# Reading a nanobody interface on a TonB C-terminal domain

The target was a TonB C-terminal domain-containing protein from Holophagaceae. Its binding site spanned a strand and the following loop, a proline-rich loop, and nearby helical residues. The binder was a nanobody, numbered sequentially along its chain. All structures here were computed, and every verdict on binding came from a prediction rather than a measurement.

Target sequence: MVGGTGKVMDFDFSQIKVKYQPPAPPYPPLAKIAKIQGTVVVEIVVGPDGVPTSAVAKEGPPQLRPTAEAYAMHWRFEPALVNGTPQYARFKLTMPFRLR

Starting nanobody: EVQLVESGGGLVQAGDSLRLSCTASGRSISRSVVAWFRQAPGKEREFVSVINLKSGKTDYADSVRGRFSISADSAKNTVYLQMNSLKPEDTAVYYCAVQWGFGDGVYEEPEDYQHWGQGTQVTVSS

Computed backbone of the complex, before any changes:
């Protein structure tokens, strides 16, 4: 996986089938105290087995990004197929953090 | 592929009612947050109503509270917006949007939503 030349296909999240979505994480305590809110956009790469290989926050408050990245890595997906063949899939997931 | 399809829009008179439907395909909305937004020409998209299908929590914009009602039928993977006592000011393209199950609350900002439908036009004449 690391260092390979495998093709990573870009998808919109609407094209992705979720196998398991874990419960929402606790609000980060320091961000909660500081009343930091916003939506984190996480770019996820998922292997042909449906397991995330990376999650990198691209947008959103810096204080919320590590929690969003860690949470994304616990999701599980059905393999993304191109002509019936599982591929590496890259897509974006939005994660709102609101104190309501 | 996941899709949201709005329906039920149209041209009506002030005081009339309409019921909008938002049907999701490709994924269940039973643990998701679904909202209606609207956009009149030349204006920013504004929040109308929201339901969290997991918690049952709902909310409404002040401009529609008491006139509009949001509901869902999880078996049909559909969310409804009942719009009563329509006014010309309600004229807009109505969009449904979904956040696929992050959090137990409700969300009122467009940036909070992962996927959007194509919209349905509602026109209310005097």
């Amino acid at each position: 996986m690391v260092g390979g030349t495998g093709k990573v296909m870009d998808f919109d999240f609407s094209q992705i089938k979720v196998k398991y979505q874990p419960p929402a994480p606790p609000y980060p305590p320091l961000a909660k105290i500081a009343k930091i809110q916003g939506t984190v956009v996480v770019e996820i790469v998922v292997g042909p087995d449906g397991v995330p290989t990376s999650a990198v926050a691209k947008e959103g408050p810096p204080q919320l990004r590590p929690t969003a990245e860690a949470y994304a890595m616990h999701w599980r997906f059905e393999p993304a197929l191109v002509n019936g063949t599982p591929q590496y899939a890259r897509f974006k997931l939005t994660m709102p953090f609101r104190l309501r | 592929e996941v899709q949201l399809v709005e329906s039920g829009g149209g041209l009506v008179q002030a005081g009339d009612s309409l019921r909008l439907s938002c049907t999701a395909s490709g994924r269940s909305i039973s643990r998701s947050v679904v909202a209606w937004f609207r956009q009149a020409p030349g204006k920013e998209r504004e929040f109308v109503s929201v339901i969290n299908l997991k918690s049952g929590k709902t909310d409404y914009a002040d401009s529609v509270r008491g006139r509009f009602s949001i509901s869902a039928d999880s078996a049909k993977n559909t969310v409804y917006l009942q719009m009563n006592s329509l006014k010309p000011e309600d004229t807009a393209v109505y969009y449904c949007a979904v956040q696929w199950g992050f959090g137990d609350g409700v969300y009122e900002e467009p940036e909070d939503y992962q996927h959007w439908g194509q919209g349905t036009q509602v026109t209310v004449s005097s």

Each design altered the working design, the best one so far. Replaced positions belong to the binder and lie in its CDR3 loop unless noted; labels such as F13 belong to the target unless marked otherwise.

## Between F13 and the proline-rich loop

The first design changed K to S at position 57 (CDR2, no stable contact), W to F at 100 (packed against F13, backbone bonded to Q21) and E to K at 111 (a salt bridge with R98). Predicted binding was reduced. No reliable pose emerged, so the cause was unclear, though a smaller ring and a reversed charge were both candidates.

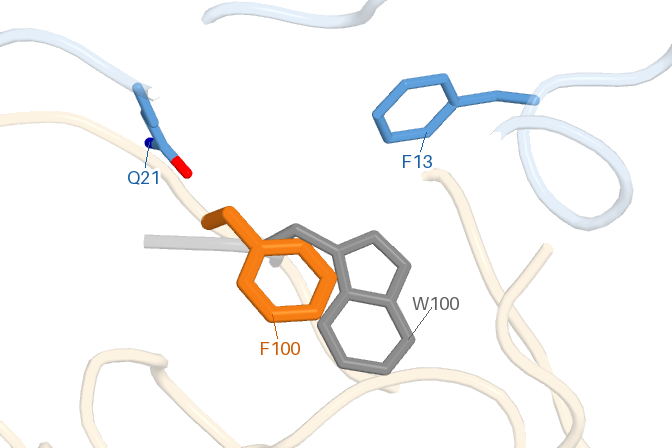
W to F at position 100 is overlaid on the earlier pose near F13 and Q21, with the old side chain gray, the new one orange and the target's residues blue. In every panel, a dashed line is a polar contact in that particular model; some don't hold up in repeat predictions, and the text doesn't count them.

Design 2 combined V to T at position 34 (CDR1, no stable contact), W to F at 100 (against F13) and G to W at 103 (grazing A24). It was a poorer predicted binder. Its placement was uncertain, and the contacts offered no explanation.

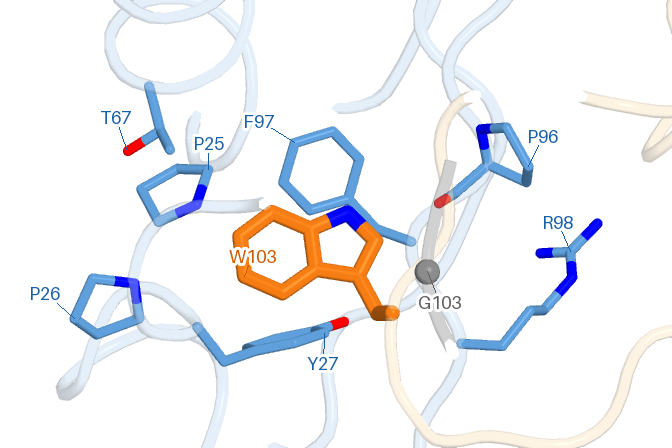
G to W at position 103 is shown with P25, Y27 and F97.

Design 3 changed F to L at position 102, which lay against P25, Y71, M95, P96 and F97. It also changed E to A at 108 and Y to F at 113, which brushed R100 and T94 respectively. It came out behind in the prediction, without a dependable pose. Leucine may have covered that hydrophobic patch less fully than a ring.

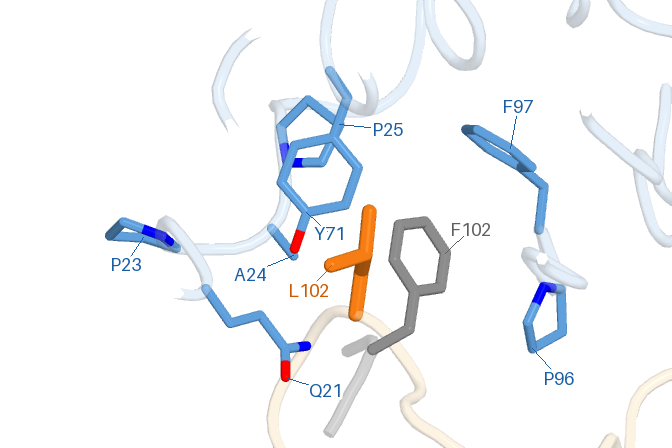
F to L at position 102 is overlaid on the earlier pose near P25, Y71 and P96.

Design 4 brought together K to S at position 57 (no stable contact), G to W at 103 (grazing A24) and E to K at 111 (paired with R98). This was predicted to boost binding greatly, and it became the working design.

The new tryptophan packed against A24, P25, Y27 and F97 and hydrogen-bonded to the P25 backbone. The lysine gave up the salt bridge and rested on T39, while the serine made no lasting contact. Elsewhere, the binder's F102 reached W75 and its D104 paired with R100, although some contacts with S14, Q15 and T94 disappeared. Flat rings stack well on prolines, making the tryptophan a plausible contributor, but design 2 showed that it was no guarantee.

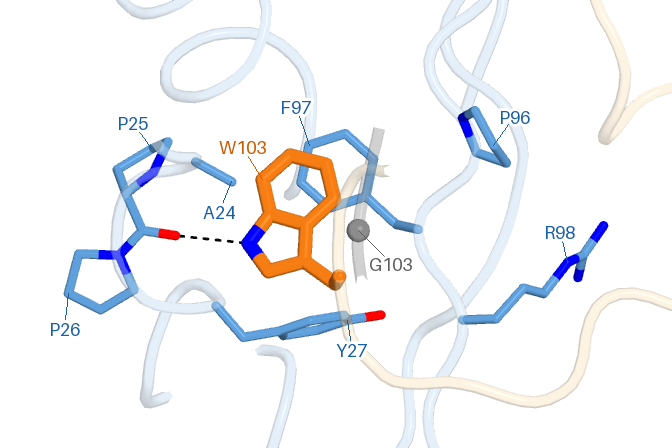
G to W at position 103 is shown with A24, P25, Y27 and F97.

Design 5 changed V to I at position 34 and S to K at 57, neither in steady contact, and W to G at 103, which lay on the proline-rich loop. Predicted binding fell sharply, and the pose became uncertain. Removing the large ring was the likeliest cause.

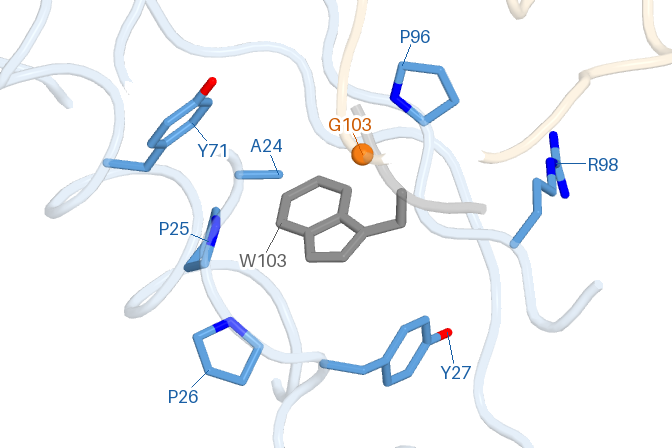
W to G at position 103 is shown with A24, P25 and Y27.

Design 6 made three replacements: W to L at position 100 (now against F13, V18, Q21 and W75), W to Y at 103 (on P25 and its neighbors) and G to L at 105 (skimming R98 to R100). These were expected to hurt badly. No pose was trustworthy; shrinking both tryptophans may have cost too much packing.

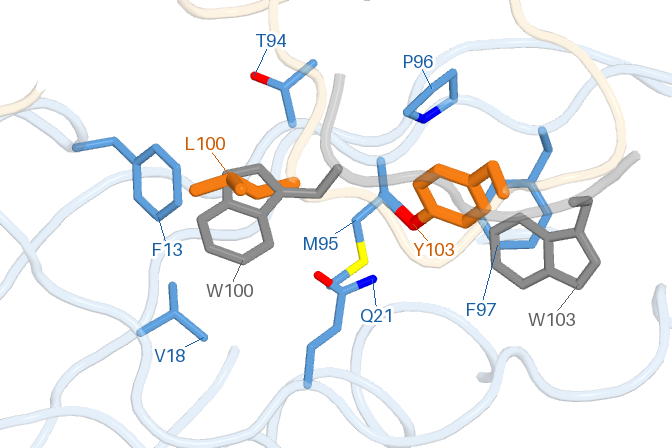
W to Y at position 103 and W to L at 100 are shown with F13, Q21 and F97.

Design 7 changed S to T at position 28 (CDR1, no stable contact), with W to F at 100 and W to G at 103, the two rings lying against F13 and P25 respectively. It was a far poorer predicted binder and could not be placed reliably. As in design 5, the missing ring at 103 was suspect.

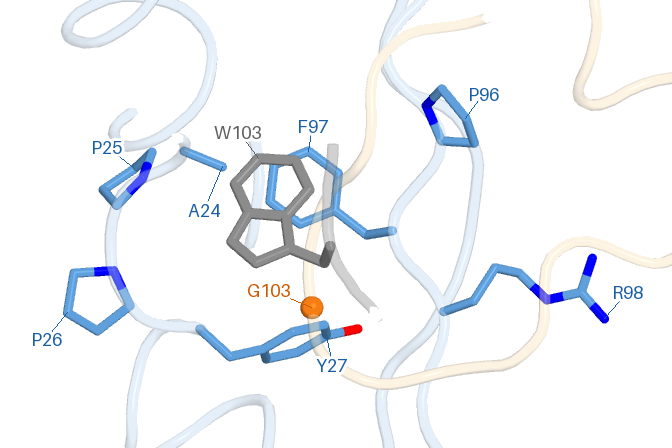
W to G at position 103 is shown with P25, Y27 and F97.

## Around R98 and R100

Design 8 changed G to L at position 101 (backbone bonded to Q21), D to Y at 104 (a salt bridge with R100) and K to I at 111 (on T39). It came out far behind in the prediction, with no settled pose. Lost charge pairing or crowding at 101 could have been responsible.

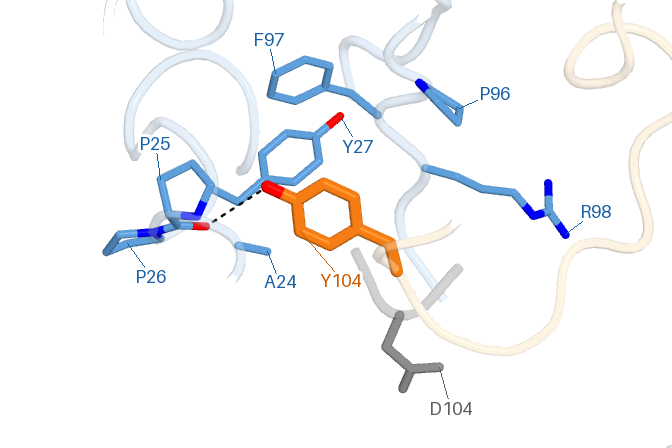
D to Y at position 104 is shown with P25, F97 and R98.

In design 9, the replacements were S to Y at position 57 (no stable contact), D to G at 104 (paired with R100) and V to A at 106 (against R100, backbone bonded to L99). Predicted binding was greatly reduced. The pose was unresolved, perhaps because both side chains holding R100 had been cut back.

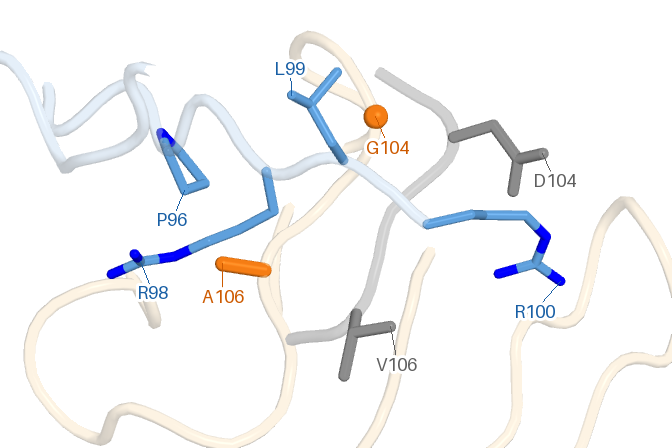
V to A at position 106 and D to G at 104 are overlaid on the earlier pose near L99 and R100.

Design 10 combined G to A at position 101 (bonded to Q21), D to W at 104 (paired with R100) and D to T at 112, which hydrogen-bonded to T39, packed on P96 and formed a salt bridge with R98. The set was predicted to diminish binding severely and gave no credible pose. Two arginines losing acidic partners was a plausible reason.

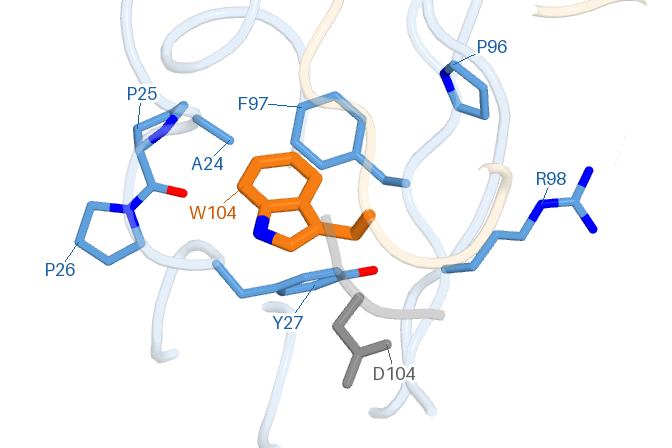
D to W at position 104 is shown with Y27, F97 and R98.

## Along the strand and the face around W75

Design 11 changed F to N at position 102 (against Y71, W75, M95 and P96), G to D at 105 (skimming R98 to R100) and D to E at 112 (holding T39 and R98). It fell far behind in the prediction, its placement uncertain. A small polar amide probably suited the hydrophobic patch poorly, and the longer acid may have fitted differently.

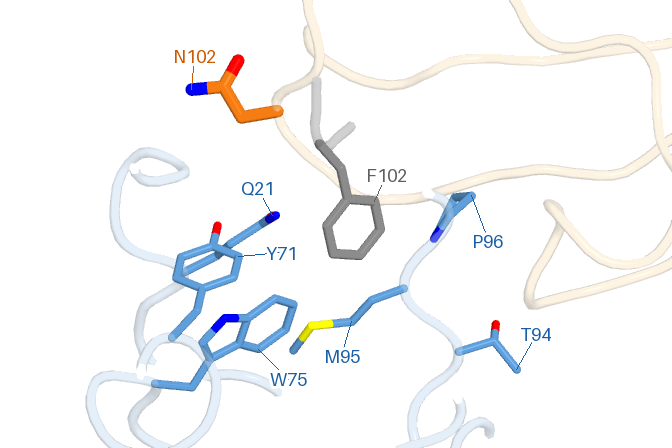
F to N at position 102 is overlaid on the earlier pose near Y71, W75 and M95.

Design 12 tried G to Q at position 101 (bonded to Q21), Y to D at 107 (against P96 and R98) and D to N at 112 (paired with R98). These were expected to hurt considerably. No clear pose formed, possibly because R98 lost both an aromatic neighbor and an established salt bridge.

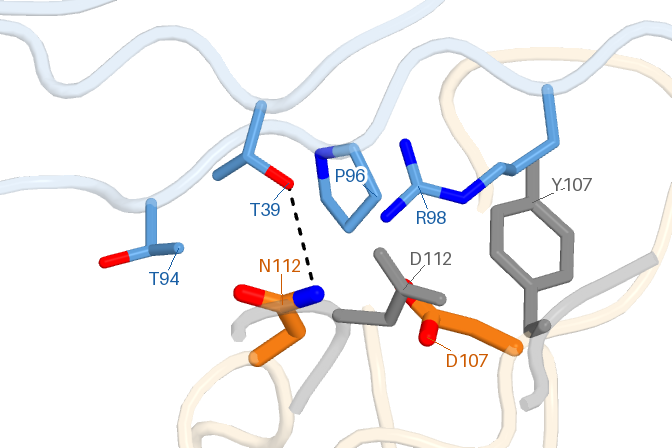
D to N at position 112 and Y to D at 107 are shown with T39, P96 and R98.

Design 13 changed W to H at position 100 and F to M at 102, both touching W75, and K to L at 111, on T39. The result was a much poorer predicted binder with no reliable placement. A more polar ring and a flexible chain may have matched this aromatic face less well.

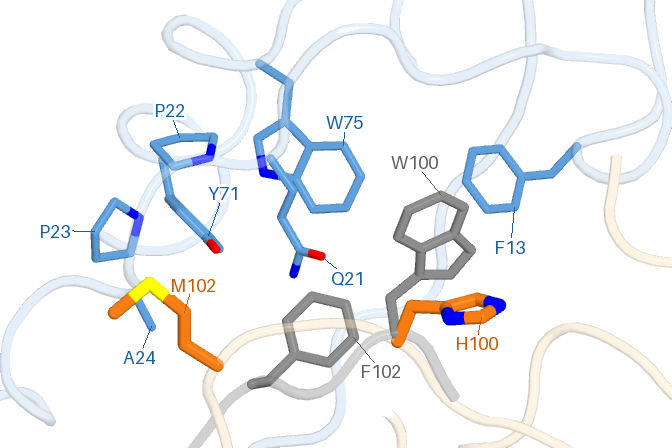
F to M at position 102 and W to H at 100 are overlaid on the earlier pose near F13, Y71 and W75.

Design 14 combined V to F at position 106 (against R100), D to N at 112 (paired with R98) and Q to Y at 114 (against F13, hydrogen-bonded to T94). Predicted binding dropped steeply, leaving the pose in doubt. Glutamine's amide can both donate and accept bonds along a strand edge, an arrangement tyrosine probably could not reproduce.

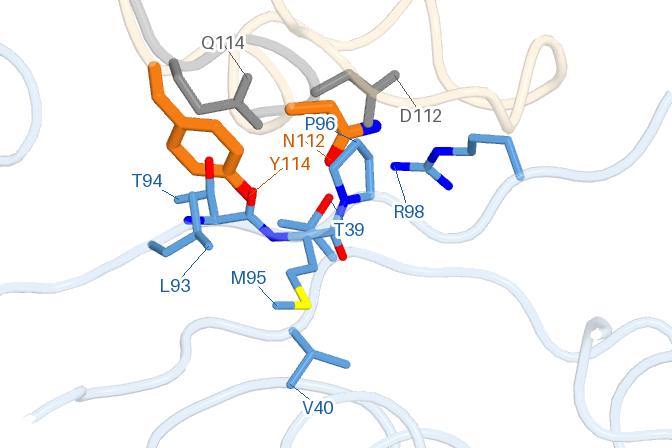
Q to Y at position 114 and D to N at 112 are overlaid on the earlier pose near T39, T94 and R98.

Design 15 changed G to L at position 101 (bonded to Q21), Y to E at 107 (against P96 and R98) and E to K at 109 (a salt bridge with R98). This was predicted to diminish binding greatly, and no firm pose emerged. Crowding, lost ring packing or repulsion from R98 could each have contributed.

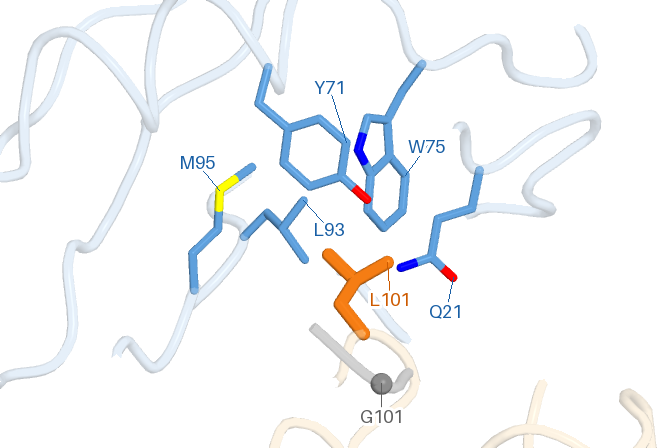
G to L at position 101 is overlaid on the earlier pose near Q21, W75 and L93.

Design 16 changed S to D at position 57 (no stable contact), V to E at 106 (against R100) and D to N at 112 (paired with R98). It came out far behind in the prediction, without a convincing pose. Acids added elsewhere apparently did not make up for the changes to existing contacts.

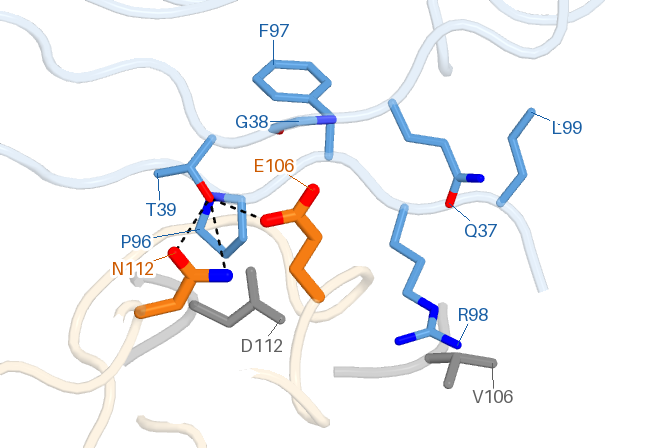
D to N at position 112 and V to E at 106 are shown with T39, R98 and L99.

Design 17 changed Q to G at position 99 (by then only grazing P96), W to F at 100 (against F13, V18, Q21 and W75) and G to A at 101 (bonded to Q21). Predicted binding was improved, and this became the working design.

The phenylalanine kept F13, Q21 and W75 and exchanged V18 for L93. Neither 99 nor 101 made steady contact. The binder's V2 regained packing on S14, its F102 reached A24, and its Q114 again bonded to the K92 backbone. Since phenylalanine at 100 had also appeared in three losing designs, its fit probably depended on its neighbors, which may have reshaped the loop here.

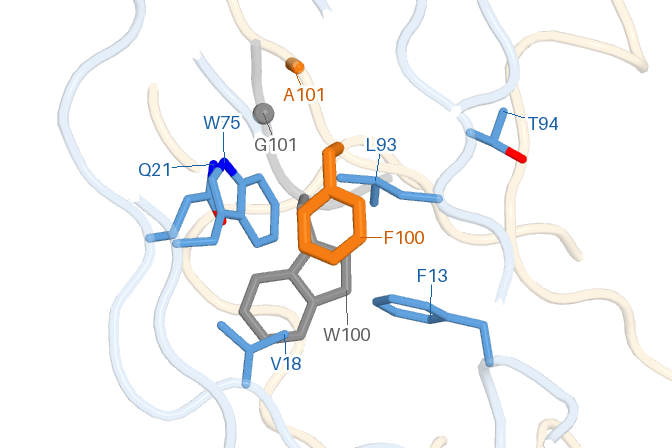
W to F at position 100 and G to A at 101 are shown with F13, Q21, W75 and L93.

Design 18 changed F to I at position 100 (against F13, Q21, W75 and L93), F to S at 102 (against A24, Y71, W75, M95 and P96) and Y to M at 113 (brushing T94). It was a far poorer predicted binder. Isoleucine retained only W75, serine just grazed A24 and Y71, and methionine still brushed T94. Some packing on S14 and R98 also vanished. The two rings had probably supplied coverage that smaller side chains could not.

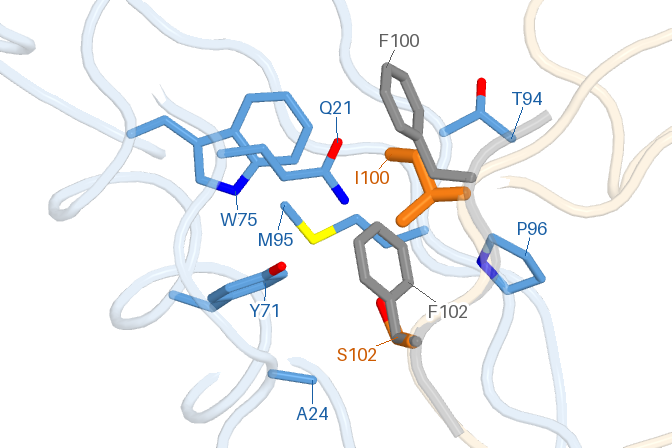
F to I at position 100 and F to S at 102 are shown with Y71, W75 and M95.

## The interface as a whole

Design 17 was the best overall, with a confidently modelled interface and far better predicted binding than the start. It carried the replacements from designs 4 and 17.

Final nanobody: EVQLVESGGGLVQAGDSLRLSCTASGRSISRSVVAWFRQAPGKEREFVSVINLKSGSTDYADSVRGRFSISADSAKNTVYLQMNSLKPEDTAVYYCAVGFAFWDGVYEEPKDYQHWGQGTQVTVSS

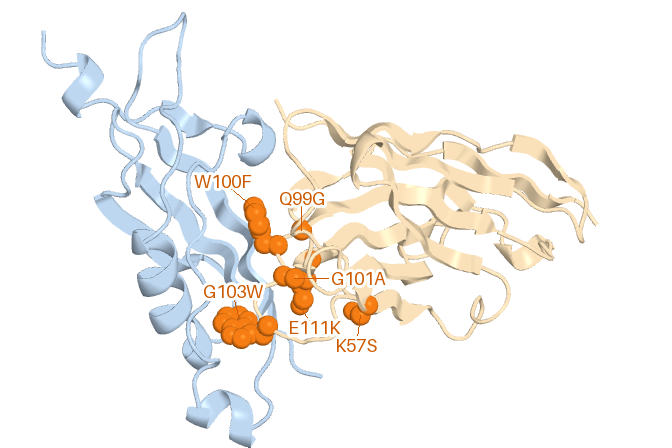
The final complex is shown with the target pale blue, the binder pale orange and side chains that differ from the start as orange spheres.

Because replacements always came in groups, preferences at single positions remained inferences. The predictions favored three aromatic residues in the binder's CDR3: phenylalanine or tryptophan at 100 against F13 and W75, phenylalanine at 102 against Y71, M95 and P96, and tryptophan at 103 along the proline-rich loop. Position 101, between them, suited glycine or alanine.

Around this core, they favored aspartates at 104 and 112 facing R100 and R98, valine at 106 against R100, tyrosine at 107 over P96, and glutamine at 114 bonding to the strand backbone. The acid at 111 was dispensable. The changes to avoid, by these predictions, were trading the core rings for aliphatic or small polar side chains, adding bulk at 101, and removing either aspartate.